# Walking Through a Minibinder Against a PSD1-like Domain

The surface covered here is a mostly greasy patch built from several target helices and the loops beside them. Leucines, valines and aromatic residues supply most of it, while a few charged side chains sit among them or near the edge. A binder must therefore bury oily side chains and also find partners for the charges.

The target is the PH and SEC7 domain-containing protein 1-like isoform X3 from the mite *Dinothrombium tinctorium*, or one domain of it. SEC7 domains are best known for activating small Arf GTPases. Every structure and binding effect described below was calculated, not measured in a laboratory.

Target sequence: MLFTTVQNVLYMTDAESTKILANKLYNLNGFKKLDVANLLARKGRYWQMVAAEFFKNFDFSNESLDAALRKVFELIGNIDGVEDAKLLLKRFGLRYRQCNRTFISAIVVSKLTVKLMALNNNLHGKQVDHKVSCDEFIECVAGLNDGDDFAPDILKELYESIRKQPLYLKW

Starting minibinder, 74 residues: SKEELLKIREKALEEFIKQVKDFIKEAKKKGGKIPKEELREFLLKKLKEAKLPEGVVVFIEQNPDEIIEELEKQ

In silico complex, binder last:
């Protein structure tokens, strides 16, 4: 059985194997959540293809960024242990931007996502000396929209959403 | 060519399997039980040295004990 599986994969193109692997990762078929997150964050074109196929399982159309992130984190868990979390979030950002063309670019999505993760960890971390205020968050992301600011009301909504409910369960 | 690539992949897999099987066989001849961690480490070391497609590498990396058990049966 295992050697038949290895032999089948041996003869696949990268396009075939990345698609099959992505579906297995999405269904947690033989993978733990932490393994999924780490594989989706691996460098190289093969893993870029796996991540692209993986994120095709999500339709983020007309979803706010915090809602989209919660859907992803429900599947892959807390990414604090991921070696290259920024690469994973960049690949998420590509899919989110494909579904929400109102963002200028996937890079802008990725940068904002990193800031939302930092906010989440600050607001919901234990024994944090200084919890970031909404005004401090808005200042922190100034100019992040490709040189411009995001609408303050959008940032306030993101801040309150994350303050009221963490993006992911810590433990 | 495609046929040439597949033959290279087949040879790489055969060599990898042989190396792991030989390691298991030598350890069993000494009458001892190799700790599973040592078998795992050897497997992963040889996997890094093998020129196998990424799909095969990841499958073996994620199922090392199962691969070792299958190879022990052979």
């Amino acid at each position: 059985m295992l050697f038949t599986t290895v032999q089948n994969v041996l003869y696949m193109t990268d396009a075939e194997s990345t698609k099959i692997l992505a579906n297995k990762l999405y269904n947690l078929n033989g993978f733990k959540k932490l393994d999924v997150a780490n594989l989706l964050a691996r460098k190289g074109r093969y893993w870029q293809m796996v991540a692209a196929e993986f994120f095709k399982n999500f339709d983020f159309s007309n979803e706010s960024l915090d809602a989209a992130l919660r859907k992803v984190f429900e599947l892959i868990g807390n990414i604090d242990g991921v070696e290259d979390a920024k690469l994973l979030l960049k690949r998420f950002g590509l899919r989110y931007r494909q579904c929400n063309r109102t963002f200028i670019s996937a890079i802008v999505v990725s940068k904002l996502t990193v800031k939302l993760m930092a906010l989440n960890n600050n607001l919901h971390g234990k024994q944090v000396d200084h919890k970031v205020s909404c005004d401090e968050f808005i200042e922190c992301v100034a100019g992040l929209n490709d040189g411009d600011d995001f609408a303050p009301d959008i940032l306030k909504e993101l801040y309150e959403s994350i303050r009221k409910q963490p993006l992911y369960l810590k433990w | 060519s495609k046929e040439e690539l597949l033959k290279i992949r087949e040879k790489a897999l055969e060599e990898f399997i042989k190396q792991v099987k030989d390691f298991i066989k030598e350890a069993k001849k000494k009458g001892g039980k190799i700790p599973k961690e040592e078998l795992r480490e050897f497997l992963l070391k040889k996997l890094k040295e093998a020129k196998l497609p990424e799909g095969v590498v990841v499958f073996i990396e994620q199922n090392p004990d199962e691969i070792i058990e299958e190879l022990e049966k052979q």

In the starting model, three binder helices met the target. Helix 1 placed Leu6, Arg9, Glu10, Leu13 and Ile17 along target residues Tyr11, Leu10, Val6 and Phe3. Helix 3 carried Val56, Val58 and Phe59 into the greasy center, with Glu61 paired to target Arg42. Helix 4 set Glu66, Ile67, Glu70 and Leu71 against target Leu2 and Phe3. Each mutant below was compared with the working design, meaning the best one so far.

## Glutamate 54 to phenylalanine

This mutation, at the start of helix 3, was predicted to diminish binding, and the working design stayed as it was. Glu54 had rested against target Tyr46. For Phe54, the modelled complex was too uncertain to assign contacts, so they cannot explain the drop. An aromatic ring might have been expected to suit a tyrosine, but the prediction gave no support for that.

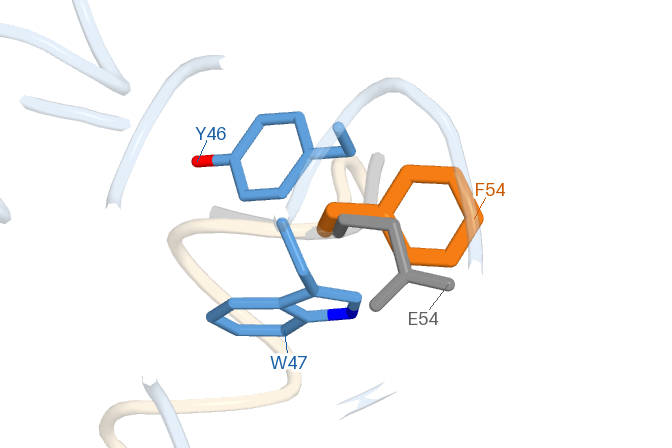
Glutamate 54 to phenylalanine, with the old side chain in gray, the new one in orange, and target Tyr46 and Trp47 in blue. Here and below, any dashes link polar atoms that lie close in one sampled model; the text counts only contacts that most of the models share.

## Proline 53 to isoleucine

Computed binding went down sharply with this mutation, which was not kept. Pro53 sits in the loop just before helix 3, where it touched target Leu10. Isoleucine is also greasy, yet the mutant's placement on the target could not be predicted with confidence. One possible reason is that proline's rigidity helps hold this loop in shape, something isoleucine cannot copy.

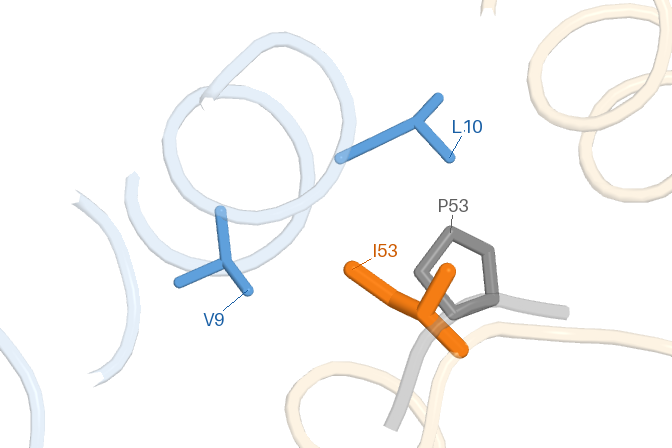
Proline 53 to isoleucine, near target Val9 and Leu10.

## Glutamate 61 to leucine

The mutant scored far below the working design, which remained unchanged. Glu61, on helix 3, had formed a salt bridge with target Arg42. Leucine has no charge to offer that arginine, and the model no longer settled on a reliable complex. The lost charge pairing probably contributed to the fall.

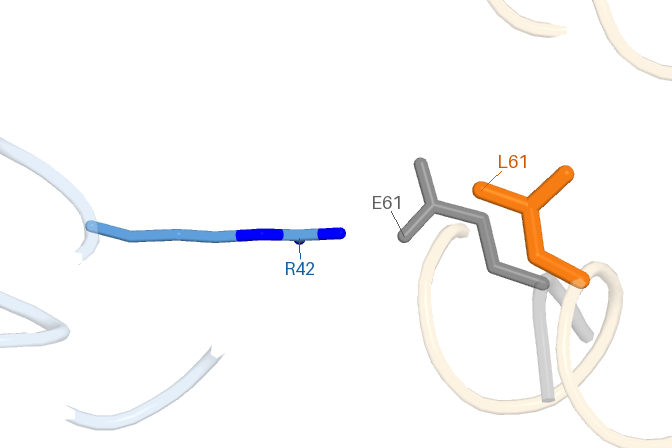
Glutamate 61 to leucine, laid onto the earlier design's pose, with target Arg42.

## Glutamate 70 to aspartate

This mutation was computed to be neutral, with binding about the same, and it was not carried forward. Glu70, on helix 4, had packed against target Phe3. Aspartate keeps the negative charge on a shorter side chain, and it made only slight contact with target Leu2 and Phe3. The weaker contact apparently mattered little in this setting.

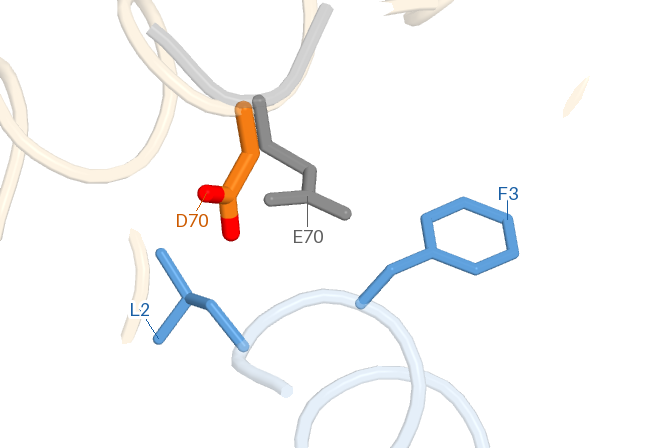
Glutamate 70 to aspartate, beside target Leu2 and Phe3.

## Proline 53 to aspartate

Here the loop proline was replaced by an acidic residue, and the mutant was predicted to bind far less well. The working design kept Pro53. The contact with target Leu10 could not be traced in the mutant, because its complex was not modelled confidently. A charged side chain is a poor match for leucine, but isoleucine had failed here too, so the loss of proline itself may be the common problem.

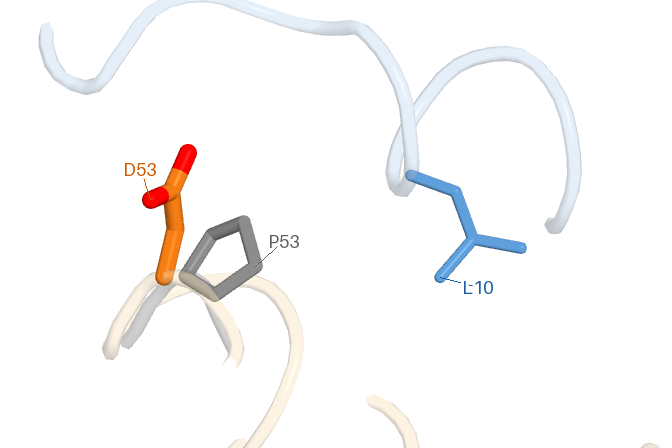
Proline 53 to aspartate, near target Leu10.

## Glutamate 66 to phenylalanine

The mutation was computed to be strongly unfavorable and was left out. Glu66, at the beginning of helix 4, had lain against target Leu2. A large aromatic side chain could in principle cover more of that leucine, but no dependable arrangement emerged for the mutant. The contacts therefore do not show why it scored so poorly.

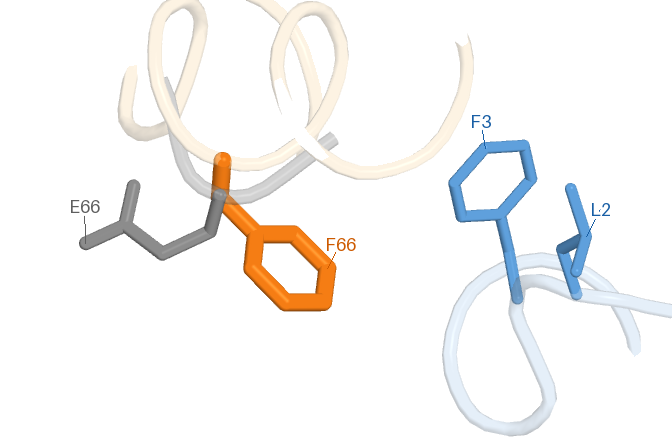
Glutamate 66 to phenylalanine, near target Leu2 and Phe3.

## Glutamine 62 to lysine

This mutant scored above the working design and replaced it. Gln62, near the end of helix 3, had touched only target Phe31. Lys62 kept that contact, added target Asp35 and Leu39, and formed a salt bridge with Asp35. It also came close to target Arg42, a like charge, but the new pairing probably outweighed that cost. Nearby, binder Phe59 gained contacts with target Val9, Leu21 and Lys24 while losing Val6.

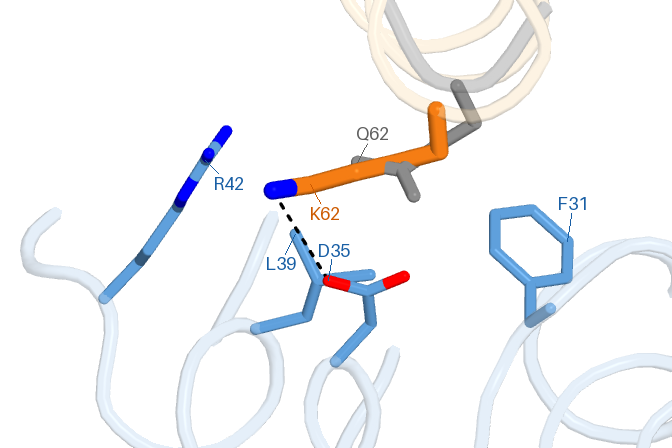
Glutamine 62 to lysine, among target Phe31, Asp35, Leu39 and Arg42.

## Lysine 62 to tryptophan

Computed binding went down by a large margin, so Lys62 stayed. Tryptophan cannot form lysine's salt bridge with target Asp35, and the contacts with Phe31 and Leu39 vanished as well. The binder was modelled in a different pose, with Trp62 only grazing target Leu2 and Val6. Losing the charge pair is a plausible part of the explanation, though the changed pose makes a residue-by-residue comparison unsafe.

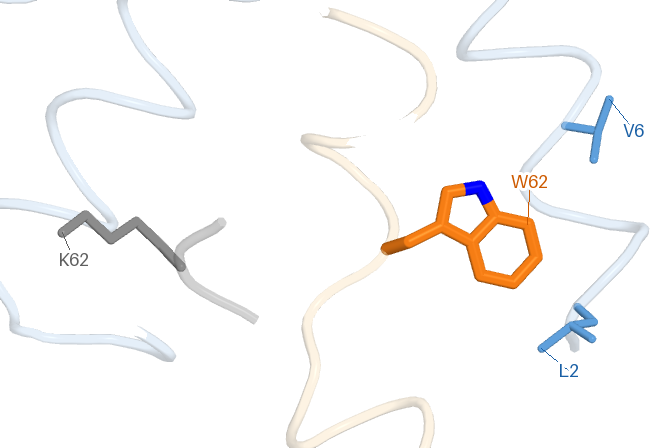
Lysine 62 to tryptophan, with the old binder laid onto the new pose and target Leu2 and Val6 shown.

## Glutamate 61 to aspartate

Even this conservative mutation was predicted to diminish binding greatly, and it was rejected. Aspartate has the same charge as glutamate but a shorter reach, and Asp61 held no steady contact with target Arg42. Binder Val58, Phe59 and Lys62 each lost a contact as well, with target Leu21, Val9 and Leu39 respectively. Asn63 gained packing against target Gly30, which evidently did not compensate. Side-chain length seems to matter here along with charge.

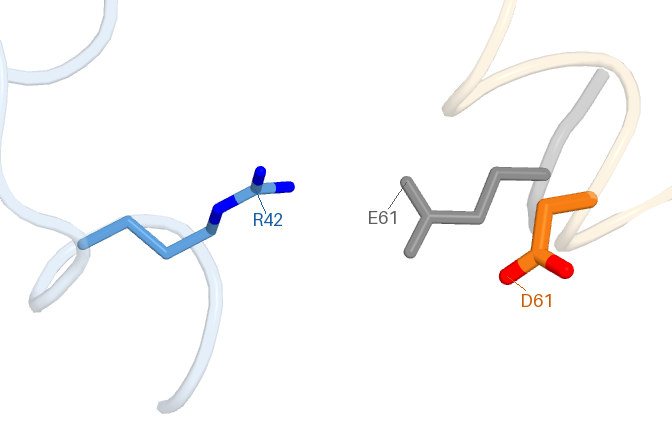
Glutamate 61 to aspartate, facing target Arg42.

## Leucine 13 to phenylalanine

Binding was predicted to improve with this mutation, and the mutant became the working design. Leu13, in the middle of helix 1, had packed on target Val6 and Leu10. Phe13 held both and reached target Phe3 and Gln7 too. The larger aromatic side chain probably helped by covering more of this greasy surface, even though binder Glu70 lost a hydrogen bond to the backbone of target Phe3.

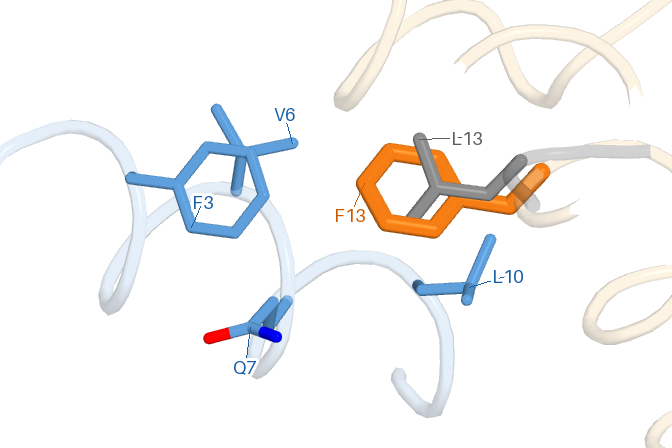
Leucine 13 to phenylalanine, against target Phe3, Val6, Gln7 and Leu10.

## Glutamate 61 to alanine

The mutant scored far below the working design, and Glu61 was retained. Alanine has neither the charge nor the length to pair with target Arg42, and no steady target contact remained at this position. Binder Pro53 regained its packing on target Leu10, but Phe13 lost Gln7, Val58 lost Leu21, and the backbone of Gly55 lost a hydrogen bond to target Tyr46. The missing salt bridge is the likeliest single reason for the decline.

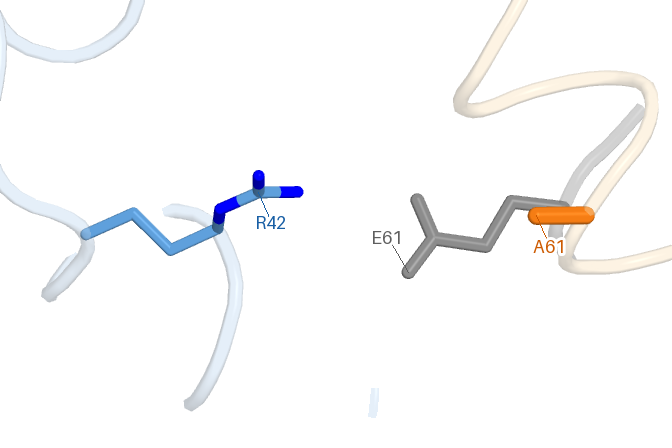
Glutamate 61 to alanine, near target Arg42.

## Glutamate 54 to leucine

Computed binding held level, and the mutation was not adopted. Like Glu54, Leu54 packed on target Tyr46. Since an uncharged side chain performed about as well, the negative charge appears not to be essential here. That does not make every greasy replacement equivalent: phenylalanine had scored lower at this position, though in an earlier version of the design.

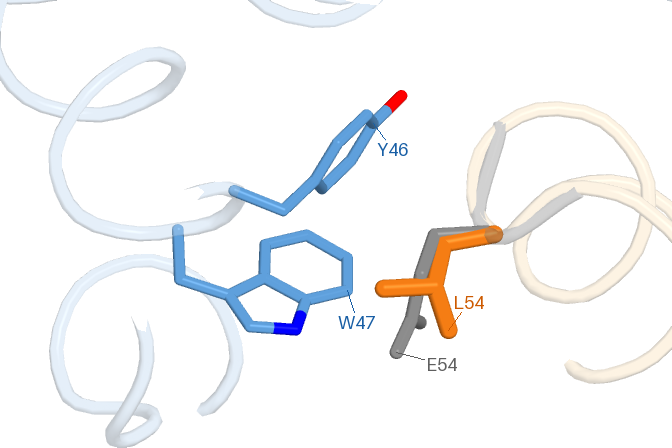
Glutamate 54 to leucine, beside target Tyr46 and Trp47.

## Isoleucine 67 to methionine

This mutation was computed to be favorable and was carried into the working design. Ile67, on helix 4, had packed on target Leu2; Met67 covered both Leu2 and Phe3. Methionine's longer, flexible side chain may suit this greasy pair better. Neighboring Glu70 gained contacts with target Met1 and Leu2, including a hydrogen bond to the backbone of Leu2. Some contacts were lost: Arg9 with the backbone of target Met12, the Gly55 backbone with Tyr46, and Asn63 with Leu2.

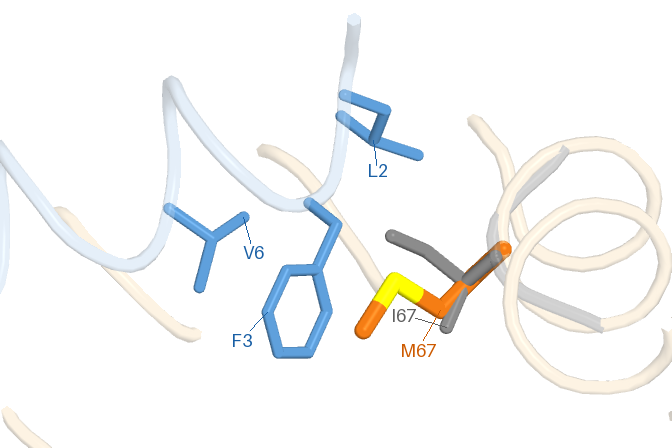
Isoleucine 67 to methionine, with target Leu2, Phe3 and Val6.

## Asparagine 63 to lysine

The mutant was predicted to bind about as well as the working design, which kept its asparagine. Asn63, in the loop after helix 3, had made a hydrogen bond to the backbone of target Gly30. Lys63 instead packed on target Leu2 and Gly30, and binder Arg9 regained its hydrogen bond to the backbone of Met12. These gains may have roughly offset the lost bond.

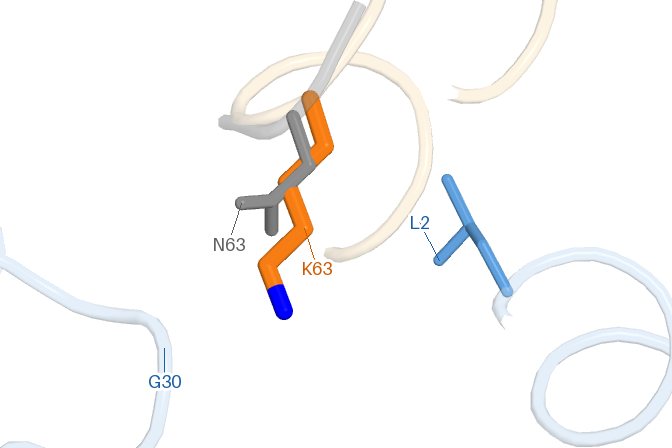
Asparagine 63 to lysine, near target Leu2 and Gly30.

## Lysine 62 to glutamate

Reversing the charge was predicted to diminish binding, so Lys62 remained. Glu62 did form a salt bridge with target Arg42, but it also sat near Asp35, whose charge it shares. It kept Phe31 and lost Leu39, while Asn63 lost its hydrogen bond to the backbone of Gly30. Trading attraction to Asp35 for repulsion probably hurt, particularly as Glu61 already served Arg42.

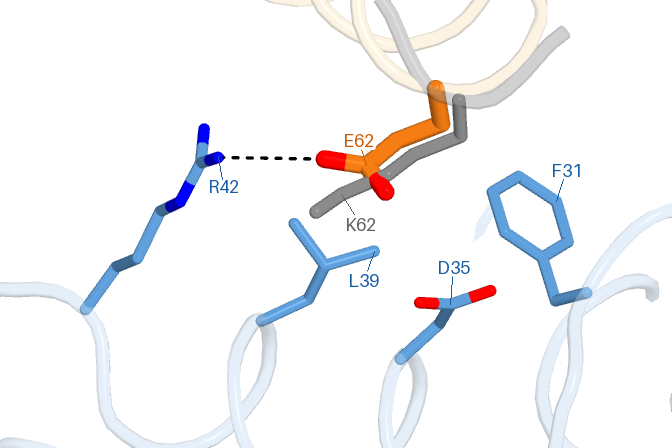
Lysine 62 to glutamate, among target Phe31, Asp35, Leu39 and Arg42.

## The design that emerged

The overall best design carries three mutations: leucine 13 to phenylalanine, glutamine 62 to lysine, and isoleucine 67 to methionine. It is predicted to bind far better than the starting design, and its modelled interface is confident.

Final sequence: SKEELLKIREKAFEEFIKQVKDFIKEAKKKGGKIPKEELREFLLKKLKEAKLPEGVVVFIEKNPDEMIEELEKQ

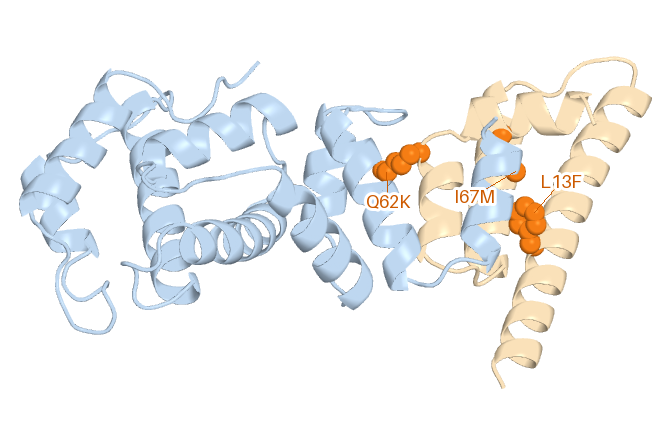
The whole final complex, with the target in pale blue, the binder in pale orange, and the side chains that differ from the start as orange spheres.

## What this target wants from a binder

The predictions favor broad greasy cover over the target's Leu2, Phe3, Val6 and Leu10. Phenylalanine at 13 and methionine at 67 each improved on a smaller or stiffer side chain there. Val56, Val58 and Phe59 fill the center of the modelled interface, but they were never varied, so their importance is inferred from contacts alone.

Charge needs careful placement. Position 61 favors glutamate opposite target Arg42; leucine, alanine and even the shorter aspartate all scored far lower. Position 62 favors lysine, which can pair with Asp35, over glutamine, tryptophan or glutamate.

Proline 53 is best left alone, since both replacements were strongly unfavorable in the starting design, although its direct contact with Leu10 is absent from the final model. Phenylalanine is best avoided at 54 and 66, for reasons the contacts leave open. Leucine at 54, aspartate at 70 and lysine at 63 made little difference, so those positions look more tolerant, at least of the changes tried.